Mutating a minibinder against a YciI family protein

Target, a YciI family protein from Mucilaginibacter: MQYIVTGYDFTDEGAVQRRLNVRPHHLDFARATKAAGNLISAAAILNEEGNAVGSVMFLQFETEEELNAWKSAEPYVTQGVWETVDVKPARVADL

Starting minibinder, 94 residues: MSEELKEILDLVLEIIEAMLEKVKNSPIESPIKTLLINFLELIQEFIKEKKNNPDEDSDEEEIKTTLKFYLKFIFAIFKMFMKELEEEEEEEEQ

Co-folded model of the target and the binder:
Amino acid sequence: MQYIVTGYDFTDEGAVQRRLNVRPHHLDFARATKAAGNLISAAAILNEEGNAVGSVMFLQFETEEELNAWKSAEPYVTQGVWETVDVKPARVADL
Amino acid sequence: MSEELKEILDLVLEIIEAMLEKVKNSPIESPIKTLLINFLELIQEFIKEKKNNPDEDSDEEEIKTTLKFYLKFIFAIFKMFMKELEEEEEEEEQ
């Protein structure tokens, strides 16, 4: 099953720096997610000034339970970068 | 928590701790090594939390599913690390 996972950053004064501090761990985790076959694509969501304010990830798992396990380990979740996480089932185009 | 699950958690924890010791003692310093250590520690904390909170109302199937996924995921990271070790050894021999 494929999913669109959208993380929306916190908006407190420390949120931007927290994302920057955690980003190396997030990228390493994304690289592992790709190596495990679960990552299709990912992008930062930018505001009008070009600053990251969220993330979108196209993922695939055998079950939603596996997605939930993955999400529980995601550094942007565990270290408080994403305030909310939206999960939608998806069919990613085969291009 | 069932006695079977407790035994599985104990065995996996022992394996994770042995892997942590071996990986930390590797002479390689790399982002892949750091990722492997961080994820092994995540699994270690997951197991310890479940053992310290053995409420029989907990979702044993959720615990098993999470652990199974984490073990598959760590295996992918471990393969990345082993490829890095092999490449480093080949470069040193030349």

The site is mostly helical. It combines a nonpolar patch, including target F29, A32, A36, F61, A69 and W70, with the acidic target residues D28, E65 and E66. Binder helix 2 meets it through L35, F39 and L42. Helix 3 supplies packing from T65, F69, Y70, F73, A76, I77 and M80, plus a salt bridge from K72 to target E66. Residues belong to the binder unless marked as the target's. All structures and binding effects described here are computed, not measured.

Candidate 1. L42R/K72M/F73I/I77L is predicted to destabilize the complex severely relative to the starting design, the first baseline. No reliable pose emerges, so only the old contacts can be read. L42 rests on target A73, K72 pairs with target E66, F73 spans target F29, A32, T33, A36 and W70, and I77 covers target A32. Placing a charge at a nonpolar contact while removing a salt bridge may be costly, but no mutation is isolated.

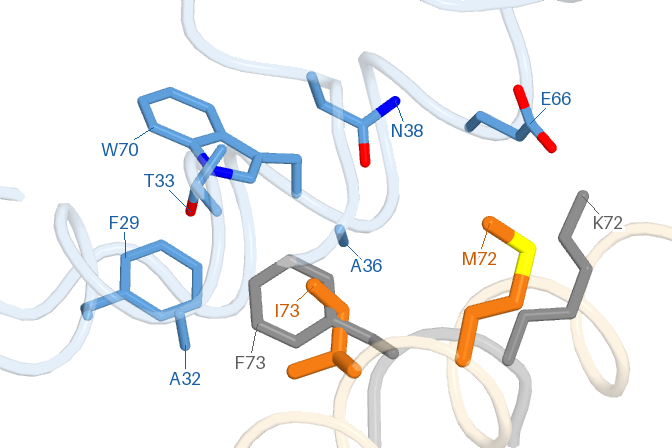
F73I and K72M near target F29, A36, E66 and W70, with old side chains in gray, new ones in orange and target residues in blue. Dashes in these pictures mark polar contacts in a single prediction; the description keeps to bonds found in a majority of the models.

Candidate 2. F69Q is predicted to stabilize the complex and becomes the baseline. On helix 3, glutamine keeps the phenylalanine's packing against target F61, E66 and A69, gives up target W70, and hydrogen bonds to target N38. An amide probably suits this partly polar spot better than a ring. On helix 2, P31 gains contact with target P24 and a backbone hydrogen bond to target H25, which T34 also meets. The K72 salt bridge, the bond from Y70 to the target A69 backbone and the F73 contact with target A32 are lost.

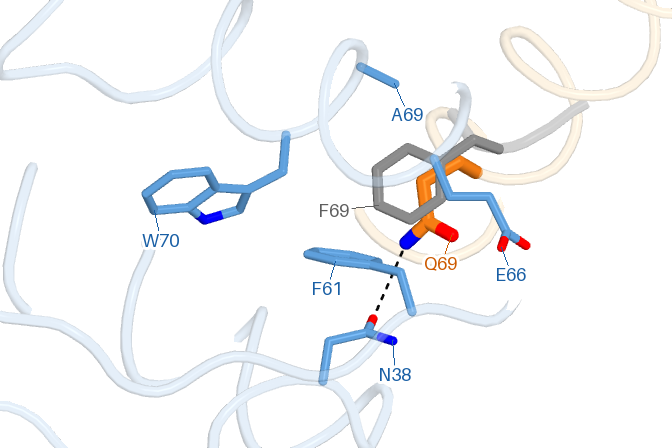
F69Q among target N38, F61, E66, A69 and W70.

Candidate 3. With Y70F/I77K, the prediction is a strongly destabilized complex, and the baseline stays. The variant cannot be placed with confidence. In the baseline, Y70 lies on target A69 and hydrogen bonds to target S72, while I77 sits on target A32. Phenylalanine lacks the hydroxyl for that bond, and lysine brings charge toward a methyl group. Either could contribute.

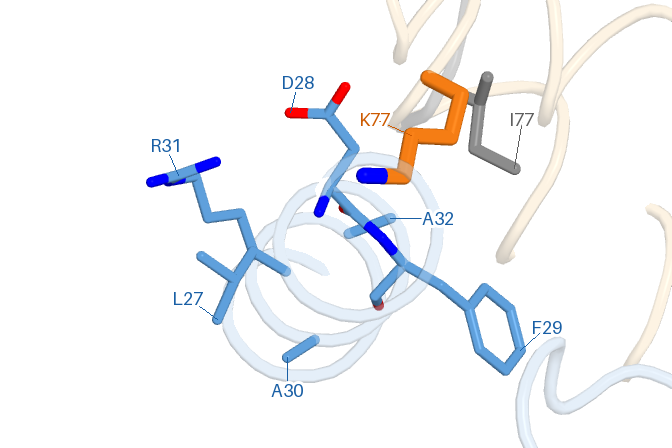
I77K laid onto the earlier design's pose, beside target D28, F29, R31 and A32.

Candidate 4. E62K stabilizes the modelled complex and is carried forward. The helix 3 glutamate lies against target E65, putting two negative charges close together. Lysine keeps the packing with the opposite charge. No salt bridge appears, so relief of repulsion is the likely explanation.

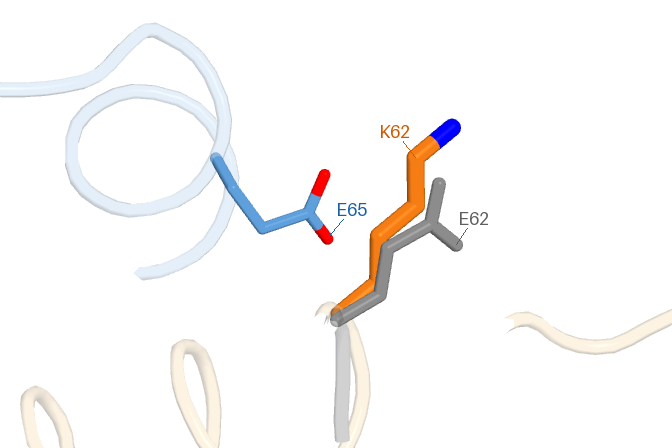
E62K next to target E65.

Candidate 5. Y70R is expected to destabilize the complex and is dropped. Tyrosine contacts target A69 and hydrogen bonds to target S72, whereas arginine packs against target E66 and forms a salt bridge with it, in a different binder pose. The new charge pair apparently does not repay the loss of the original arrangement.

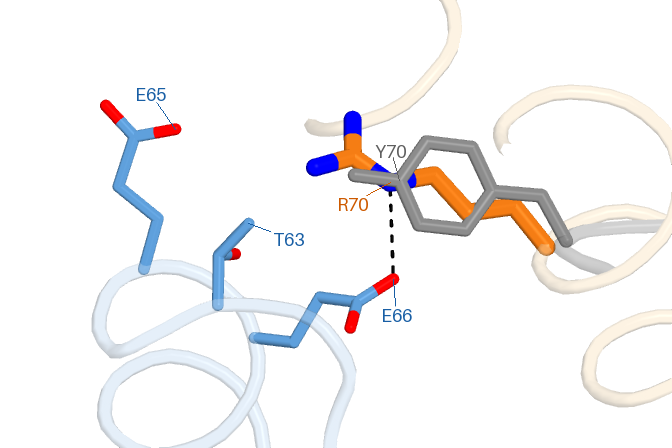
Y70R with the old binder laid onto the new pose, near target T63, E65 and E66.

Candidate 6. For L35A/N38H/T65N/A76W, a large destabilization is predicted, leaving the baseline unchanged. Beforehand, L35 lies across target D28 and F29, N38 grazes target Q79, T65 meets target E65, and A76 faces target A32. The new geometry is uncertain. Alanine at 35 may leave a gap and tryptophan at 76 may crowd a close approach, though these effects cannot be separated.

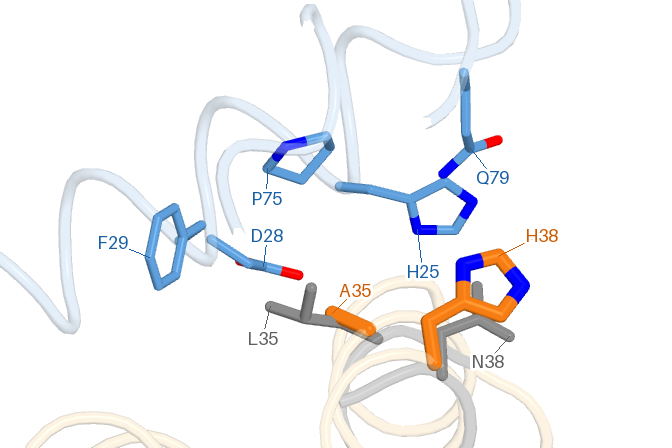
L35A and N38H laid onto the earlier design's pose, with target H25, D28, F29, P75 and Q79.

Candidate 7. I32V/K62G/Y70I/I77L sharply destabilizes the computed complex and is set aside. There is no trustworthy pose to inspect. The original residues contact target D28 (I32), target E65 (K62), target A69 and S72 (Y70), and target A32 (I77). Glycine removes a positive charge and tends to weaken helices, and isoleucine cannot replace the tyrosine's hydrogen bond. Both are plausible causes.

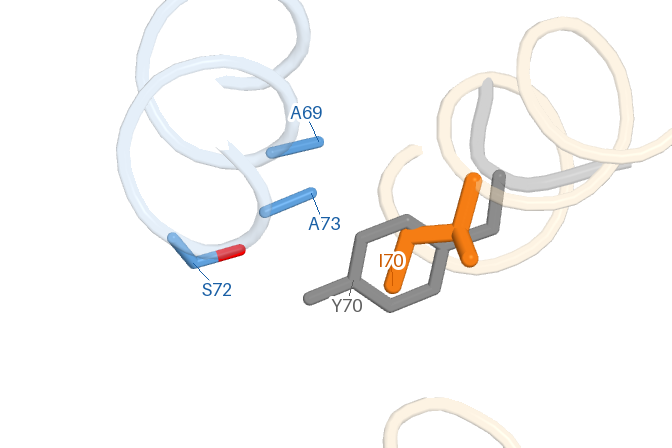
Y70I laid onto the earlier design's pose, near target A69, S72 and A73.

Candidate 8. I32L/F73I is predicted to stabilize the complex, and both mutations enter the baseline. On helix 2, L32 still lies against target D28 but loses the backbone hydrogen bond to it. On helix 3, I73 keeps target F29 while releasing target T33, A36 and W70. Meanwhile T66 reaches target A69, and K72 packs against target A36 and hydrogen bonds to its backbone. A smaller residue at 73 may let the helix settle differently, but the credit belongs to the pair.

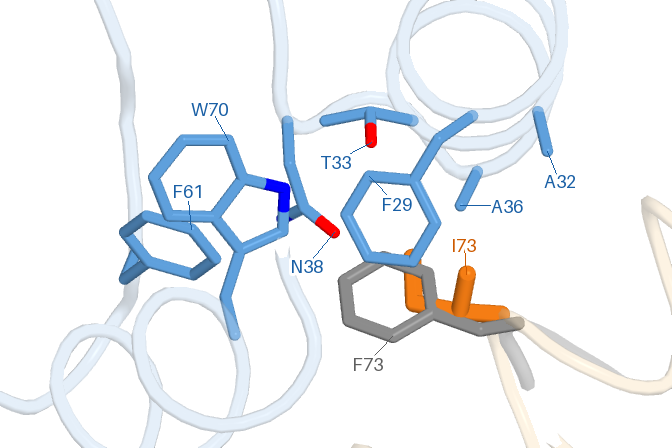
F73I among target F29, T33, A36, F61 and W70.

Candidate 9. F39W/Q69M brings a large predicted destabilization and is not kept. The modelling finds no dependable placement. In the baseline, F39 contacts target F29 and A73, and Q69 hydrogen bonds to target N38 while lying against target F61, E66 and A69. Methionine cannot reproduce the amide's bond, and tryptophan may be too bulky at 39.

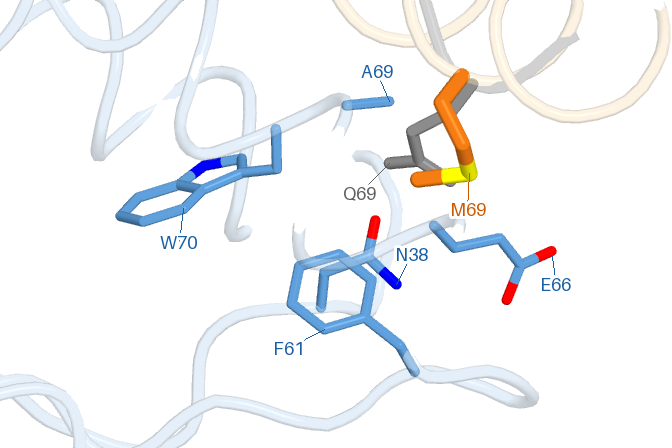
Q69M laid onto the earlier design's pose, with target N38, F61, E66, A69 and W70.

Candidate 10. P31D/M80I is computed to destabilize the complex greatly, so the baseline holds. D31 still meets target P24 but lacks the proline's backbone hydrogen bond to target H25. M80 stretches over target D28, R31 and A32, whereas the shorter, branched I80 reaches only target R31. I73 regains target W70, which seems too little to offset these losses.

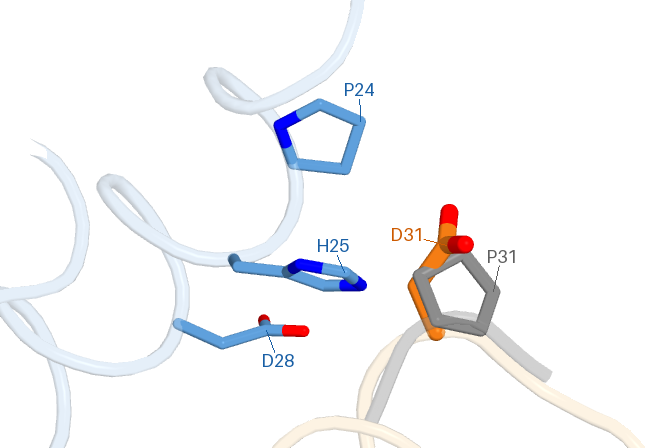
P31D beside target P24, H25 and D28.

Candidate 11. Under K62A/Y70Q/K72V/A76E, the modelled complex is heavily destabilized, and the candidate is discarded. The binder adopts another pose. A62 and V72 make no lasting contact, where the lysines engaged target E65 and A36. Q70 only brushes target E66, giving up target A69 and S72, and position 76 moves from target A32 to target A35 and A36. Removing two lysines and adding a glutamate probably also suits this acidic site poorly.

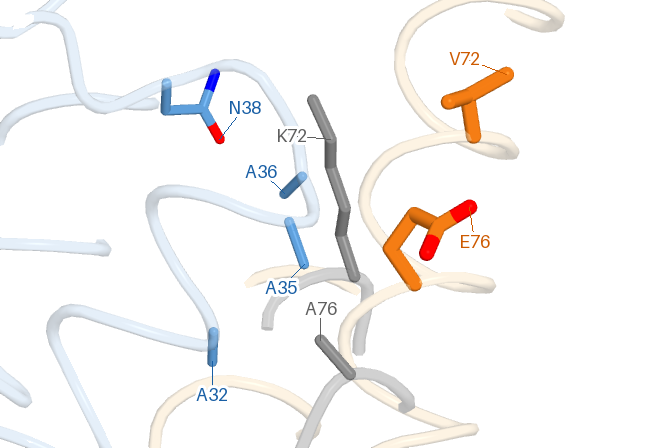
A76E and K72V near target A32, A35, A36 and N38.

Candidate 12. F39V/I77L leaves predicted stability essentially unchanged and is not adopted. Valine only skims target F29 and A73, where phenylalanine packed, and leucine takes over the isoleucine's contact with target A32. I73 picks up target W70, while Q69 loses its bond to target N38 and K72 leaves target A36. The ring at 39 appears dispensable in this setting.

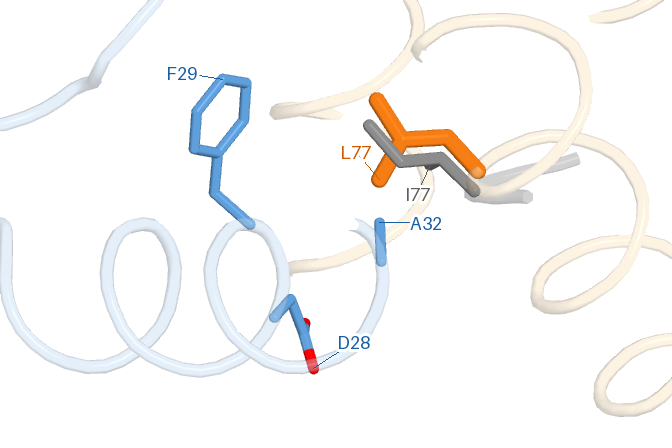
I77L with target D28, F29 and A32.

Candidate 13. I77L alone is predicted to be about neutral, and the baseline remains. Leucine keeps target A32 and adds target F29. I73 gains target T33, but K72 loses its hydrogen bond to the target A36 backbone. The two aliphatic isomers seem nearly interchangeable here.

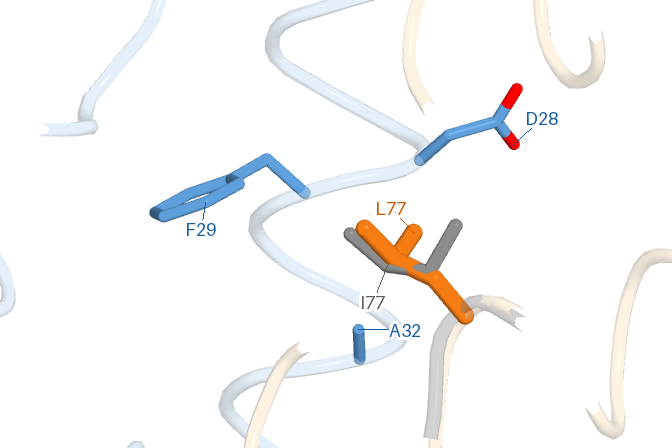
I77L alongside target D28, F29 and A32.

Candidate 14. E14K/I16V/F39V/T65A is expected to stabilize the complex and becomes the baseline. Positions 14 and 16, on helix 1, have no persistent target contact before or after. V39 loosens the packing on target F29 and A73, and A65 trades the threonine's packing on target E65 for light touches on target T63, E65 and E66. K68 gains salt bridges to target E62 and E66, and I73 meets target W70, while K72 loses its bond to the target A36 backbone. The salt bridges may explain the gain, but they cannot be traced to one mutation.

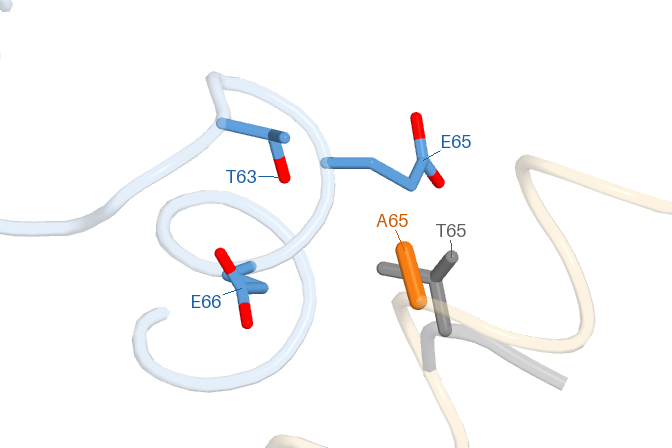
T65A near target T63, E65 and E66.

Candidate 15. P27N/I77L yields a predicted stabilization, and both mutations are retained. Loop position 27 holds no steady contact as either residue, and position 77 stays on target A32. L35 newly reaches target H25. Since I77L was neutral on the previous baseline, the loop change may be responsible, though the contacts do little to explain how.

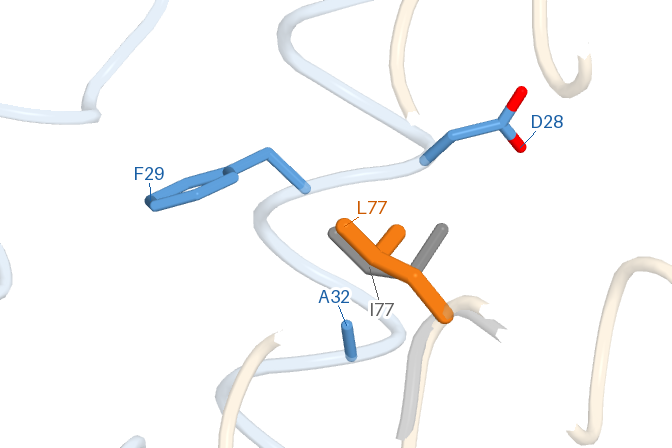
I77L shown with target D28, F29 and A32.

Candidate 16. L77D is predicted to destabilize the complex severely, so leucine stays. Where leucine packs against target A32, aspartate makes only glancing contact with target D28, F29 and A32. L32 recovers a backbone hydrogen bond to target D28, and L35 loses target H25. The likely penalty comes from replacing nonpolar packing with a carboxylate that is costly to bury and sits near an acidic residue.

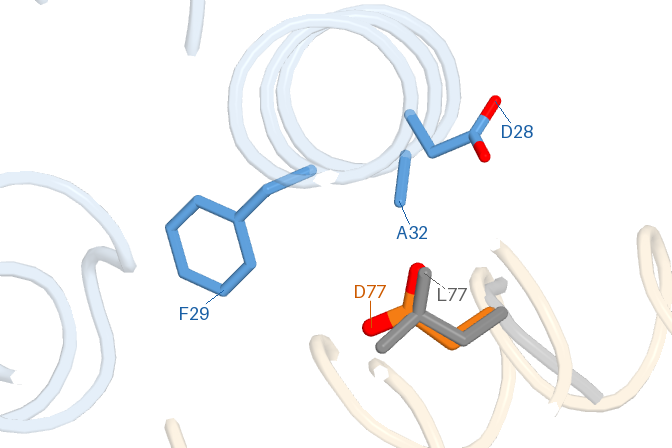
L77D beside target D28, F29 and A32.

Candidate 17. K72W strongly destabilizes the computed complex and is rejected. Lysine lies along target A36, while tryptophan rests on target E66 instead. The loss of a flexible, positive side chain near the target's glutamates may matter, but the exchange of contacts alone does not account for so large an effect.

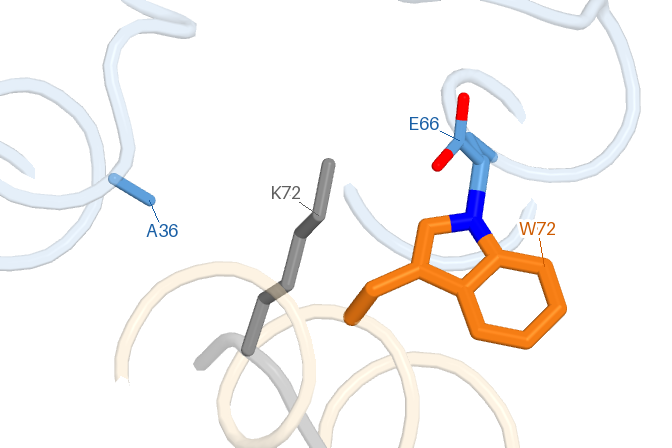
K72W with target A36 and E66.

Candidate 18. For P31E/L35A/Y70A/I73V, the prediction is a greatly destabilized complex, and the baseline stands. No convincing pose is found. The mutations affect both interface helices: P31 engages target P24 and H25, L35 covers target H25, D28 and F29, Y70 meets target A69 and S72, and I73 contacts target F29 and W70. Shrinking three of these side chains together probably removes too much packing.

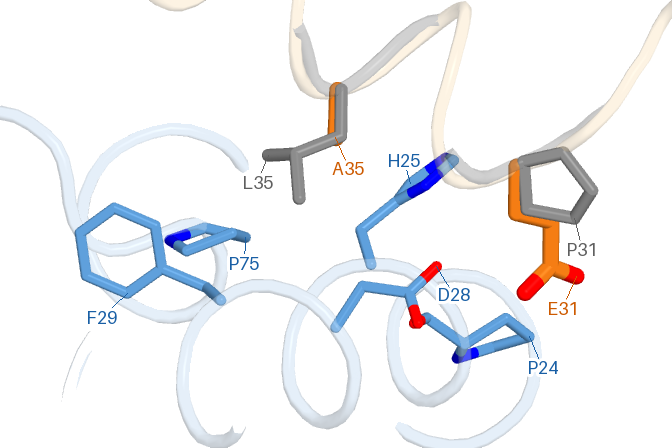
L35A and P31E laid onto the earlier design's pose, near target P24, H25, D28 and F29.

The best design overall is candidate 15: MSEELKEILDLVLKIVEAMLEKVKNSNIESPLKTLLINVLELIQEFIKEKKNNPDEDSDEEKIKATLKQYLKIIFALFKMFMKELEEEEEEEEQ

It carries E14K/I16V/P27N/I32L/F39V/E62K/T65A/F69Q/F73I/I77L. Its interface is modelled with confidence, and its complex is predicted to be far more stable than that of the starting design.

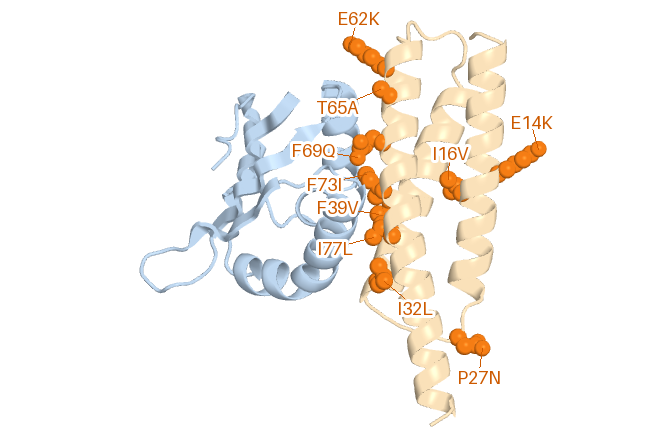
The whole final complex, with the target in pale blue, the binder in pale orange and side chains that differ from the start as orange spheres.

Against this target, the predictions favor an aliphatic face on helix 3: I73 on target F29 and W70, A76 and either leucine or isoleucine at 77 on target A32, and M80 across target D28, R31 and A32. Helix 2 extends the interface through P31, L32, T34 and L35, which together cover target P24, H25, D28 and F29. Aromatic rings at 39 and 73 appear unnecessary.

Beside that nonpolar patch, the predictions favor side chains that both pack and hydrogen bond, namely Q69 toward target N38 and Y70 toward target S72. They also favor lysines near the acidic edge, with K62 on target E65, K68 paired with target E62, and K72 lying on nearby target A36. Small residues at 65 and 66 fit against target E65 and A69.

The single mutations predicted to weaken binding, or whose reversal helps, argue against an acidic residue at 62 or 77, phenylalanine at 69, arginine at 70 and tryptophan at 72. An acid at 31, alanine at 35, a larger residue at 76, lysine at 77 and isoleucine at 80 also look worth avoiding, though each was tested only alongside other mutations.